# Shaping an antibody against a HEAT repeat protein

The target, an Actinomycetes HEAT repeat-containing protein or one domain of it: MTAAKRFERAMRLMRRHDPQSQEDGFRLLLPHAADHVGELLQAFADEHDHGLRCWLLELIGAARSPAALPLLVEQLHGDDTSLREWAARGLRLLDTKPAREHLWRARADGLIG

The starting antibody Fv, with each chain numbered sequentially: VH: EVQLVESGGGLVQPGGSLRLSCAASGYTFTTFEIHWVRQAPGKGLEWIGGILFSLGVTIFSPKFKGRFTISADTSKNTAYLQMNSLRAEDTAVYYCARSFRGEPFDYWGQGTLVTVSS VL: DIQMTQSPSSLSASVGDRVTITCRASSSNRYLDVHWYQQKPGKAPKLLIYSTSNLESGVPSRFSGSRSGTDFTLTISSLQPEDFATYYCQQNINGHTFGQGTKVEIK

Predicted structure:
């Protein structure tokens, strides 16, 4: 399966309203998240469904890419409680100096636990 | 068949404590979030908080943070709501409900009644 | 914090009537979605509509949901006797917030 077909199939599965199909799509994409950073960032920006935005942000964090830092920081400071917690996890996984500094400040400010 | 069953409700005096249980079956417990929602007699639904297993955190409505805590025993497929410093206004039916990764609540338990009265 | 103001608090209608229930959100967040639940007396709530306009499996097609700005609407196109219930809206992006409920009574 080509990388493009993998991303397309994973997204189709995750958009179904069926937890098993959603989990299958997530698991198909998770080990390859680093290969799809640009597509994941674009998909998150375009996605309206809250649950799918949460899974996409989880995948973006799992990619461990410095390219995701601006989005993760943006969501850390947003008003969406679930996305804030996923962003914090993504920043912990990235574990660069800027990521650690943003996490430290967010905890000090009471944004996350 | 997905089932959620609350238990542990009853009569308690003001200032008292009570722990509610939510026993889950019919699905992989840690794949879904468990949330607690209450409903005072004749009133609407009020979200208390939830446990998000994939994130390893609990979240709360600001109203309940500090007095109530949520925990789980994944070996028993059971979530708990610990309620402390109970007041008359905490009298309600307490429901647990399931959420798949931030989605709305697709399955609910039958509820357990908590009455806080002298 | 996102508040959901639901109206009306109650209504009476005849079988066959079109019924409309509205929730107004205190936020104009473009990613805000609203979910609708039906609760019959003595029972737990049941999910009817998720993500503003999508019917949950097994929900009759007479139920529909829509959005206009910060107003979210549940519509029952032809009220049936089994639709006697209280209806709640819910947002789920900033924690969870329910509307106060709308009791629908059949004349």
């Amino acid at each position: 399966m080509t990388a493009a077909k993998r991303f397309e199939r994973a997204m189709r599965l995750m958009r179904r309203h069926d937890p098993q199909s959603q989990e299958d799509g997530f698991r198909l994409l998770l080990p390859h998240a680093a290969d799809h950073v640009g597509e994941l960032l674009q998909a998150f920006a375009d996605e309206h469904d809250h649950g799918l935005r949460c899974w996409l942000l989880e995948l973006i964090g799992a990619a461990r890419s410095p390219a995701a830092l601006p989005l993760l920081v943006e969501q850390l400071h947003g008003d969406d409680t679930s996305l804030r917690e996923w962003a914090a996890r993504g920043l912990r996984l990235l574990d660069t100096k800027p990521a650690r500094e943003h996490l430290w400040r967010a905890r000090a400010d009471g944004l996350i636990g | 068949e997905v089932q959620l069953v609350e238990s542990g409700g009853g009569l308690v005096q003001p200032g008292g404590s009570l722990r509610l249980s939510c026993a889950a079956s019919g699905y992989t417990f840690t794949t879904f979030e468990i949330h607690w929602v209450r409903q005072a007699p004749g009133k609407g639904l009020e979200w208390i908080g939830g446990i998000l297993f994939s994130l390893g955190v609990t979240i709360f409505s600001p109203k309940f943070k500090g007095r109530f805590t949520i925990s789980a025993d994944t070996s028993k497929n059971t979530a708990y709501l610990q309620m402390n410093s109970l007041r008359a206004e905490d009298t309600a039916v307490y429901y647990c409900a399931r959420s798949f990764r931030g989605e709305p609540f697709d399955y609910w338990g039958q509820g357990t009644l908590v009455t806080v009265s002298s | 914090d996102i508040q959901m103001t639901q109206s009306p608090s109650s209504l009476s209608a005849s079988v066959g009537d079109r019924v409309t229930i509205t929730c107004r959100a205190s936020s104009s967040n473009r990613y805000l979605d609203v979910h609708w639940y039906q609760q019959k007396p003595g029972k737990a709530p049941k999910l009817l509509i998720y993500s503003t306009s999508n019917l949950e499996s097994g929900v009759p097609s007479r139920f529909s949901g829509s959005r206009s700005g910060t107003d979210f609407t549940l519509t029952i196109s032809s009220l049936q006797p089994e639709d006697f219930a209280t209806y709640y809206c819910q947002q789920n992006i900033n924690g969870h917030t329910f509307g106060q409920g709308t009791k629908v009574e059949i004349k």

The site is largely helical. The antibody's heavy chain meets the target around Pro19, Glu23, Trp55, Glu58 and Trp86, while its light chain lies mainly along two target loops, Glu47 to Asp49 and Asp79 to Asp80.

All structures and binding effects here are computed, not measured. Each design makes a substitution in the incumbent, the best design so far, and is compared with it.

## Contacts around the target's tryptophans and His17

What's the binding verdict on heavy-chain Arg101→Asn? Unfavorable: predicted binding is far weaker. In CDR-H3, the arginine forms salt bridges with the target's Glu23 and Glu58 and rests against Trp55. The variant has no reliable pose, but short, neutral asparagine probably lacks the reach and charge for this acidic patch.

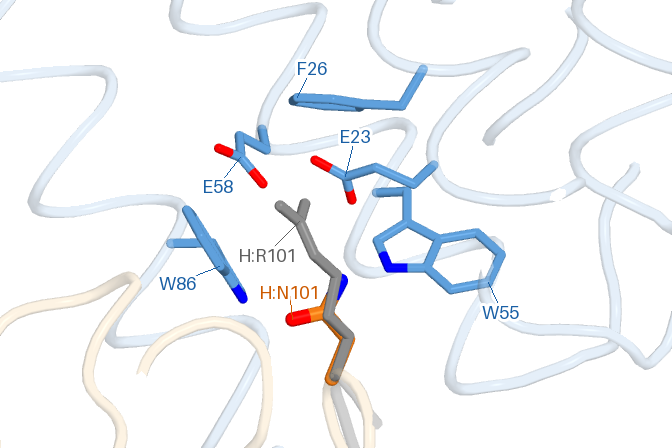
Heavy-chain Arg101→Asn, overlaid on the earlier pose near Glu23, Trp55 and Glu58, with the old side chain gray, the new one orange and target residues blue. These views use one predicted model apiece and draw its polar contacts as dashes; some don't hold up in repeat predictions, and the text doesn't count them.

Does heavy-chain Ser54→Phe make a tighter or a looser binder? Looser, by prediction. This CDR-H2 serine touches the target's Trp86, and its backbone hydrogen-bonds to Arg89. With phenylalanine the placement becomes uncertain, perhaps because the ring needs too much room.

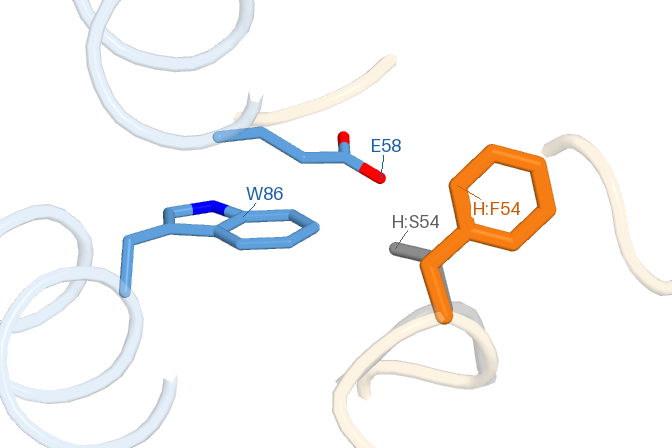
Heavy-chain Ser54→Phe with the target's Glu58 and Trp86.

Does light-chain Tyr50→Trp undermine what the incumbent does well? Yes, modelled binding weakens. This framework tyrosine lies against the target's His17. Tryptophan's broader ring may fit less well, though no dependable pose emerges to show it.

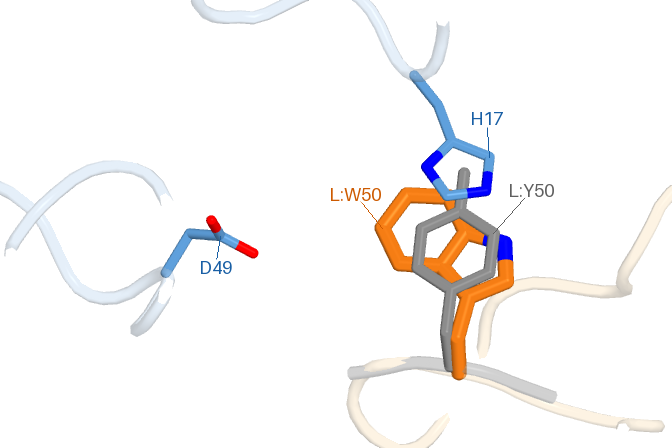
Light-chain Tyr50→Trp with the target's His17 and Asp49.

True or false: the heavy-chain Leu55→Ser variant binds less tightly than the incumbent. True, it is predicted to bind far less tightly. From CDR-H2, leucine nestles against the target's Glu85, Trp86 and Arg89. Small, polar serine probably cannot supply that nonpolar surface, and the complex is left unresolved.

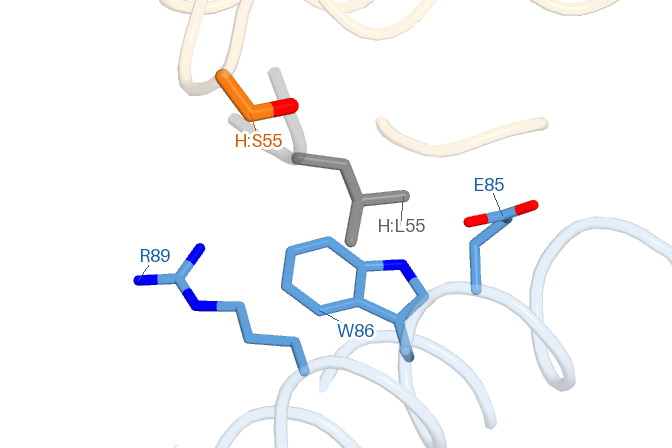
Heavy-chain Leu55→Ser, overlaid on the earlier pose by the target's Glu85, Trp86 and Arg89.

## CDR-H1 and the helix starting at target Pro19

True or false: with heavy-chain Thr31→Arg, the antibody no longer binds as well. False; it is predicted to bind better. Threonine makes no lasting contact, whereas arginine reaches the target's Glu23, packing against it and forming a salt bridge. That pairing seems to outweigh the nearby positive charge of target Arg27. Elsewhere, heavy-chain Arg101 gains contact with Trp86, and light-chain Asp33 no longer sits close to the target's like-charged Asp49. Arg31 is carried forward.

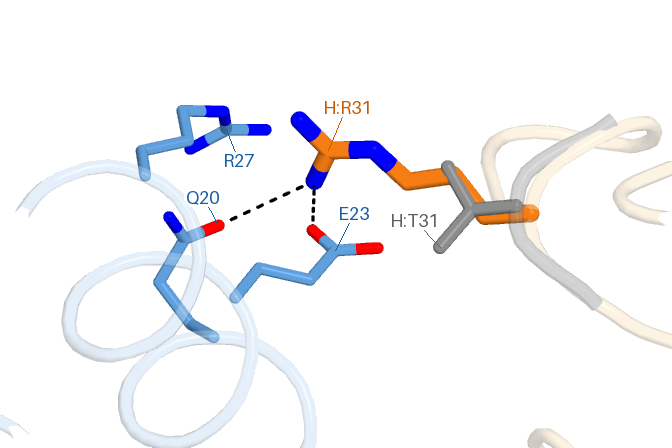
Heavy-chain Thr31→Arg with the target's Gln20, Glu23 and Arg27.

What's the verdict on heavy-chain Phe32→Tyr? Favorable: computed binding is stronger. Phenylalanine leans on the target's Pro19, while tyrosine, the same ring with a hydroxyl, only grazes it. The contacts do not explain the gain. Tyr32 joins Arg31 in the incumbent.

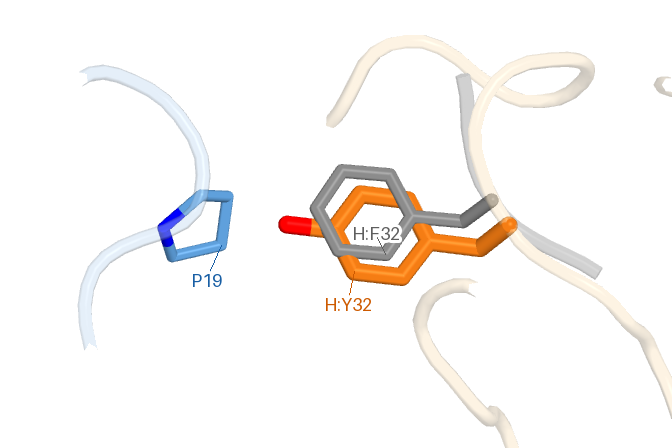
Heavy-chain Phe32→Tyr with the target's Pro19.

## Around target residues 45 to 53 and Thr81

Is the light-chain Gly95→Ile variant a tighter or a looser binder? Much looser, the prediction says. This CDR-L3 glycine hydrogen-bonds through its backbone to the target's Thr81. Branched isoleucine, which yields no trustworthy pose, may obstruct that close approach or strain the loop.

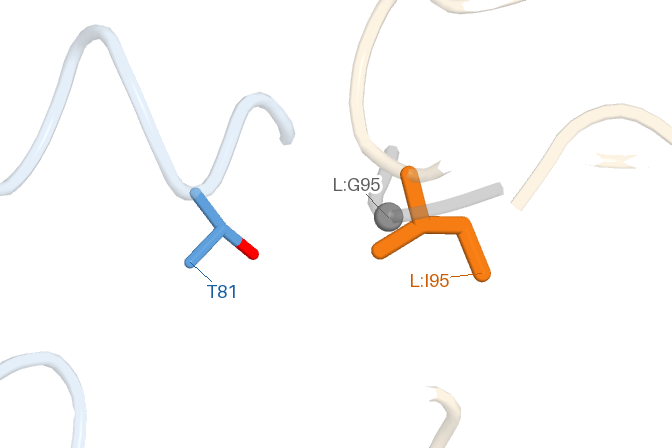
Light-chain Gly95→Ile with the target's Thr81.

Does light-chain Tyr31→Thr undermine the incumbent's hold? Yes, severely, in the prediction. The CDR-L1 tyrosine spreads across the target's Glu47, His48 and Arg53 and hydrogen-bonds to the backbone of Ala45. Threonine keeps a hydroxyl but probably cannot span this patch without the ring. Its own contacts remain uncertain.

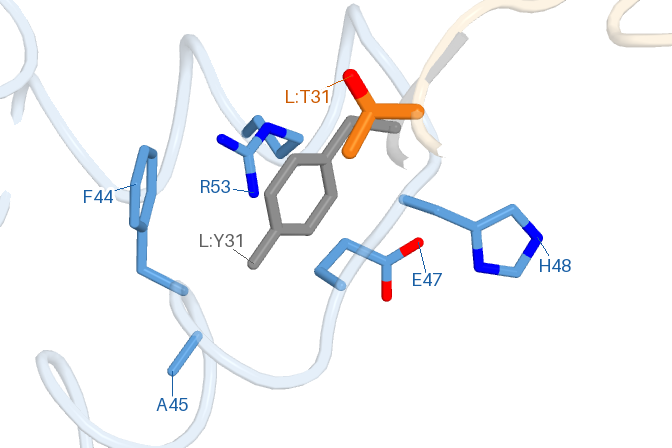
Light-chain Tyr31→Thr with the target's Ala45, Glu47, His48 and Arg53.

True or false: the heavy-chain Gly102→Lys variant binds less tightly. True, expected binding falls sharply. The backbone of this CDR-H3 glycine hydrogen-bonds to the target's His50. The lysine variant cannot be placed with confidence, possibly because so close a contact leaves little space for a long side chain.

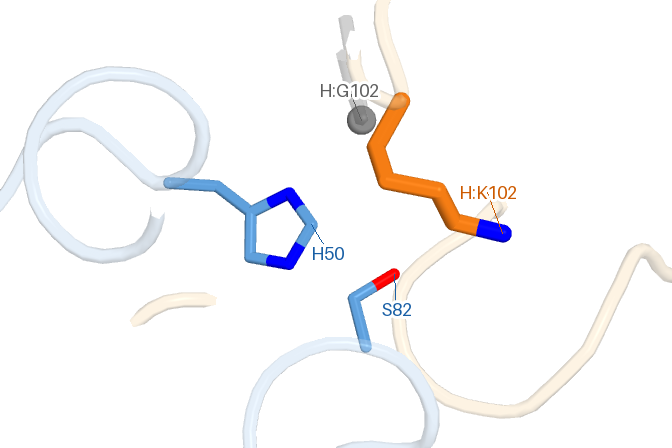
Heavy-chain Gly102→Lys with the target's His50 and Ser82.

## CDR-H2 against target Trp86

True or false: with heavy-chain Ser54→Leu, the antibody no longer binds as well. True, it is modelled to bind much less well. Serine still touches the target's Trp86 and makes its backbone bond to Arg89. Leucine, like phenylalanine, leaves the pose in doubt, suggesting that hydrophobic bulk does not suit this spot even beside a tryptophan.

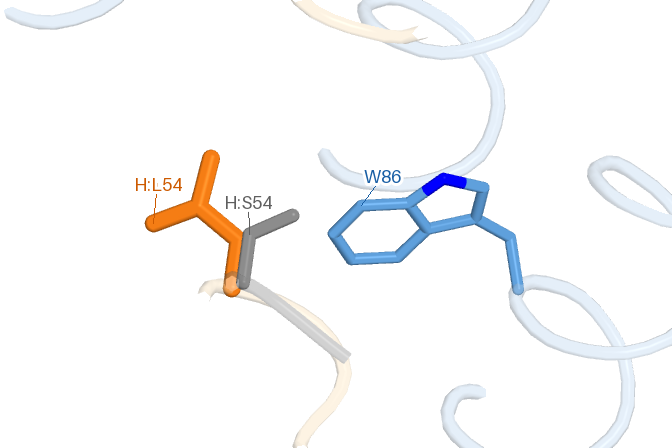
Heavy-chain Ser54→Leu with the target's Trp86.

What's the binding verdict on heavy-chain Leu55→Ala? Unfavorable, with a large predicted loss. In the incumbent, leucine covers the target's Glu85 and Trp86. Alanine is nonpolar but gives no settled pose either, so size probably matters as well as polarity.

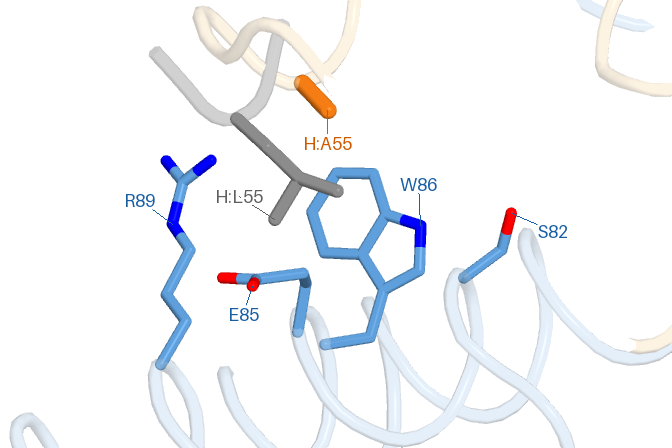
Heavy-chain Leu55→Ala with the target's Glu85, Trp86 and Arg89.

Does heavy-chain Leu55→Lys give a tighter or a looser binder? Far looser, as computed. Lysine could in principle pair with the target's Glu85, but no credible arrangement appears. Together with serine and alanine, this suggests that the surface by Trp86 favors leucine's branched hydrocarbon bulk.

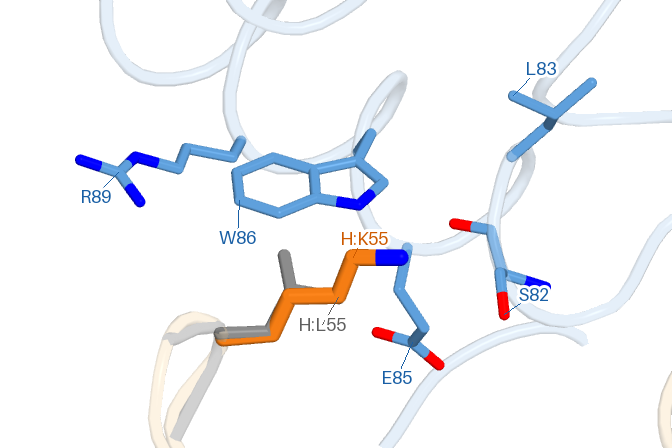
Heavy-chain Leu55→Lys, overlaid on the earlier pose by the target's Glu85, Trp86 and Arg89.

## CDR-L3 and the target's Asp79 loop

Does light-chain Asn94→Arg undermine the incumbent? Yes, predicted binding drops steeply. Asparagine hydrogen-bonds to the backbone of the target's Asp79. Arginine produces no clear pose despite the neighboring acid, and may be too long to replace that short-range bond.

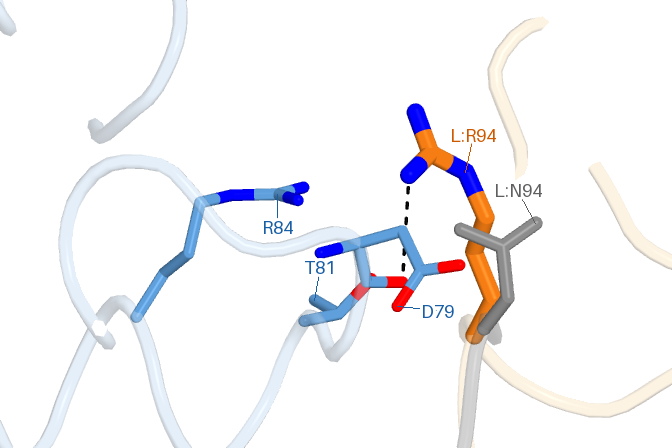
Light-chain Asn94→Arg with the target's Asp79, Thr81 and Arg84.

True or false: the light-chain Ile93→Arg variant binds less tightly. True, and by a wide predicted margin. Isoleucine packs against the target's His50 and Asp80, and its backbone bonds to that of Thr81. Arginine trades these contacts for a salt bridge with Asp79 and lands near the target's positive Arg53. Light-chain Gly95 also loses its bond to Thr81, and heavy-chain Glu103 approaches the like-charged Asp49. The new salt bridge apparently cannot repay the lost fit.

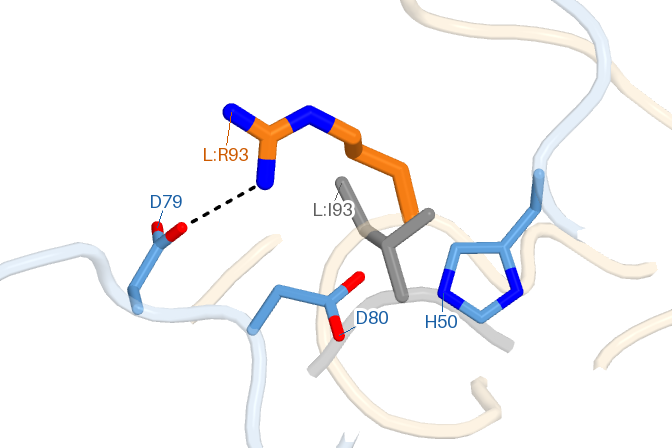
Light-chain Ile93→Arg with the target's His50, Asp79 and Asp80.

## CDR-L1 and CDR-H3, from target His48 to Trp55

True or false: with light-chain Asp33→Glu, the antibody no longer binds as well. False; modelled binding improves. In the incumbent, this CDR-L1 aspartate is once again near the target's Asp49, acid beside acid. Glutamate, one carbon longer, instead touches and hydrogen-bonds to His48, which probably explains the gain. Meanwhile heavy-chain Glu103 gives up a hydrogen bond to Gln22, contacts Gly51 and comes close to Asp49 itself. Glu33 is kept.

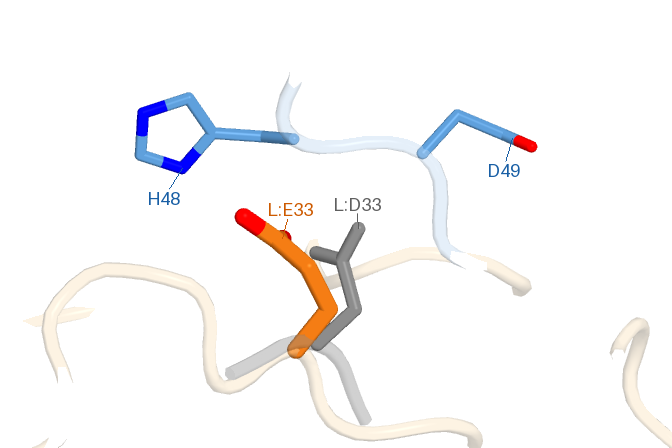
Light-chain Asp33→Glu with the target's His48 and Asp49.

What's the verdict on heavy-chain Phe100→Ile? Unfavorable: much weaker binding is predicted. The CDR-H3 ring contacts the target's Pro19, Gln22, Glu23 and Trp55, while isoleucine retains only Pro19 and Trp55. Light-chain Asn29, Arg30 and Tyr31 also lose hydrogen bonds to Asp79, His48 and Ala45, respectively, so the ring may help seat the whole antibody.

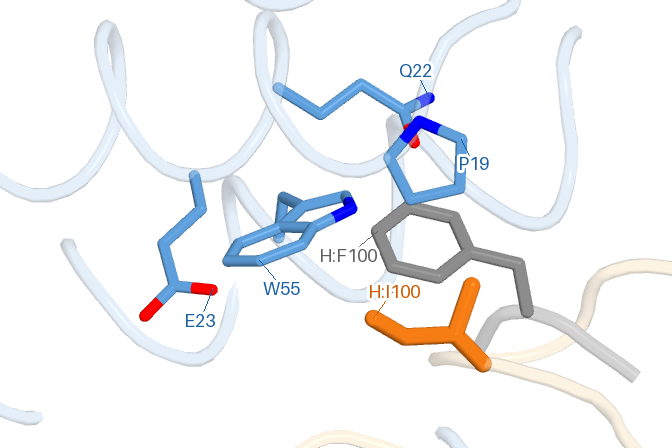
Heavy-chain Phe100→Ile with the target's Pro19, Gln22, Glu23 and Trp55.

Is the light-chain Arg30→Leu variant a tighter or a looser binder? Looser, according to the prediction. Leucine preserves this CDR-L1 position's backbone bond to the target's His48 and adds packing there. However, light-chain Glu33 loses its hydrogen bond to His48, and heavy-chain Arg31 loses one to Gln20. Those losses may outweigh the added contact.

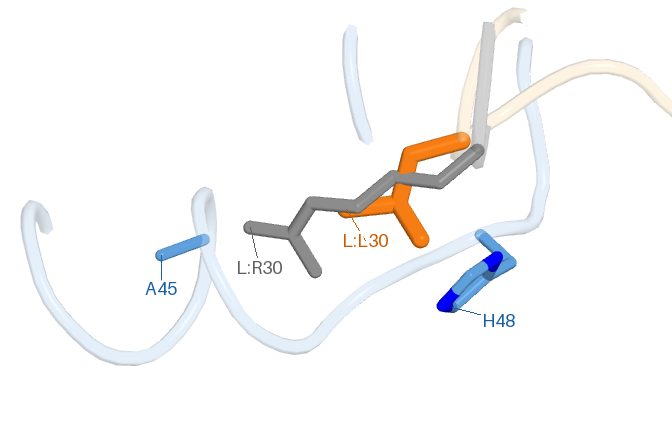
Light-chain Arg30→Leu with the target's Ala45 and His48.

## What this target wants

The best design combines heavy-chain Thr31→Arg and Phe32→Tyr with light-chain Asp33→Glu. It has a confidently modelled interface and is predicted to bind far better than the starting antibody.

Its sequence: VH: EVQLVESGGGLVQPGGSLRLSCAASGYTFTRYEIHWVRQAPGKGLEWIGGILFSLGVTIFSPKFKGRFTISADTSKNTAYLQMNSLRAEDTAVYYCARSFRGEPFDYWGQGTLVTVSS VL: DIQMTQSPSSLSASVGDRVTITCRASSSNRYLEVHWYQQKPGKAPKLLIYSTSNLESGVPSRFSGSRSGTDFTLTISSLQPEDFATYYCQQNINGHTFGQGTKVEIK

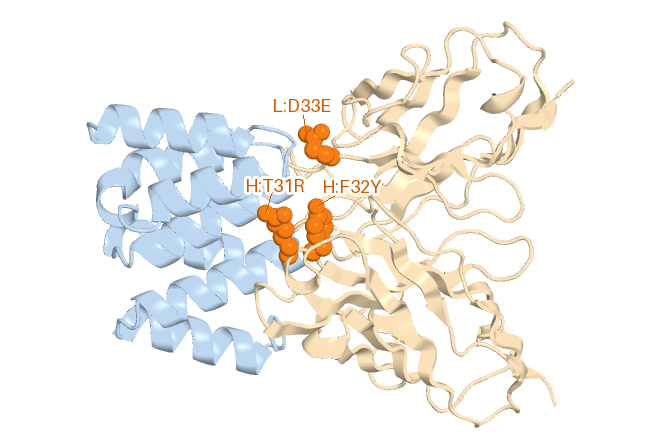
The final complex, with the target pale blue, the antibody pale orange and the side chains that differ from the start as orange spheres.

On the heavy chain, the predictions favor arginines at 31 and 101, facing the target's Glu23 and Glu58, an aromatic ring at 100 against Pro19 and Trp55, and leucine at 55 against Trp86. Tyrosine is preferred at 32, for unclear reasons.

On the light chain, they favor tyrosine at 31 across the target's Glu47, His48 and Arg53, glutamate at 33 to reach His48, and isoleucine at 93 against His50 and Asp80. Arg30, Tyr50 and Asn94 each fare better than the one alternative tried.

The predictions argue against added bulk at heavy-chain Ser54 and Gly102 or light-chain Gly95, where the backbone bonds directly to the target, and against shrinking the broad packing residues. They also discourage adding positive charge simply because an acid is near: it appears to help where it creates a contact, as at heavy-chain 31, and to hurt where it displaces a close fit.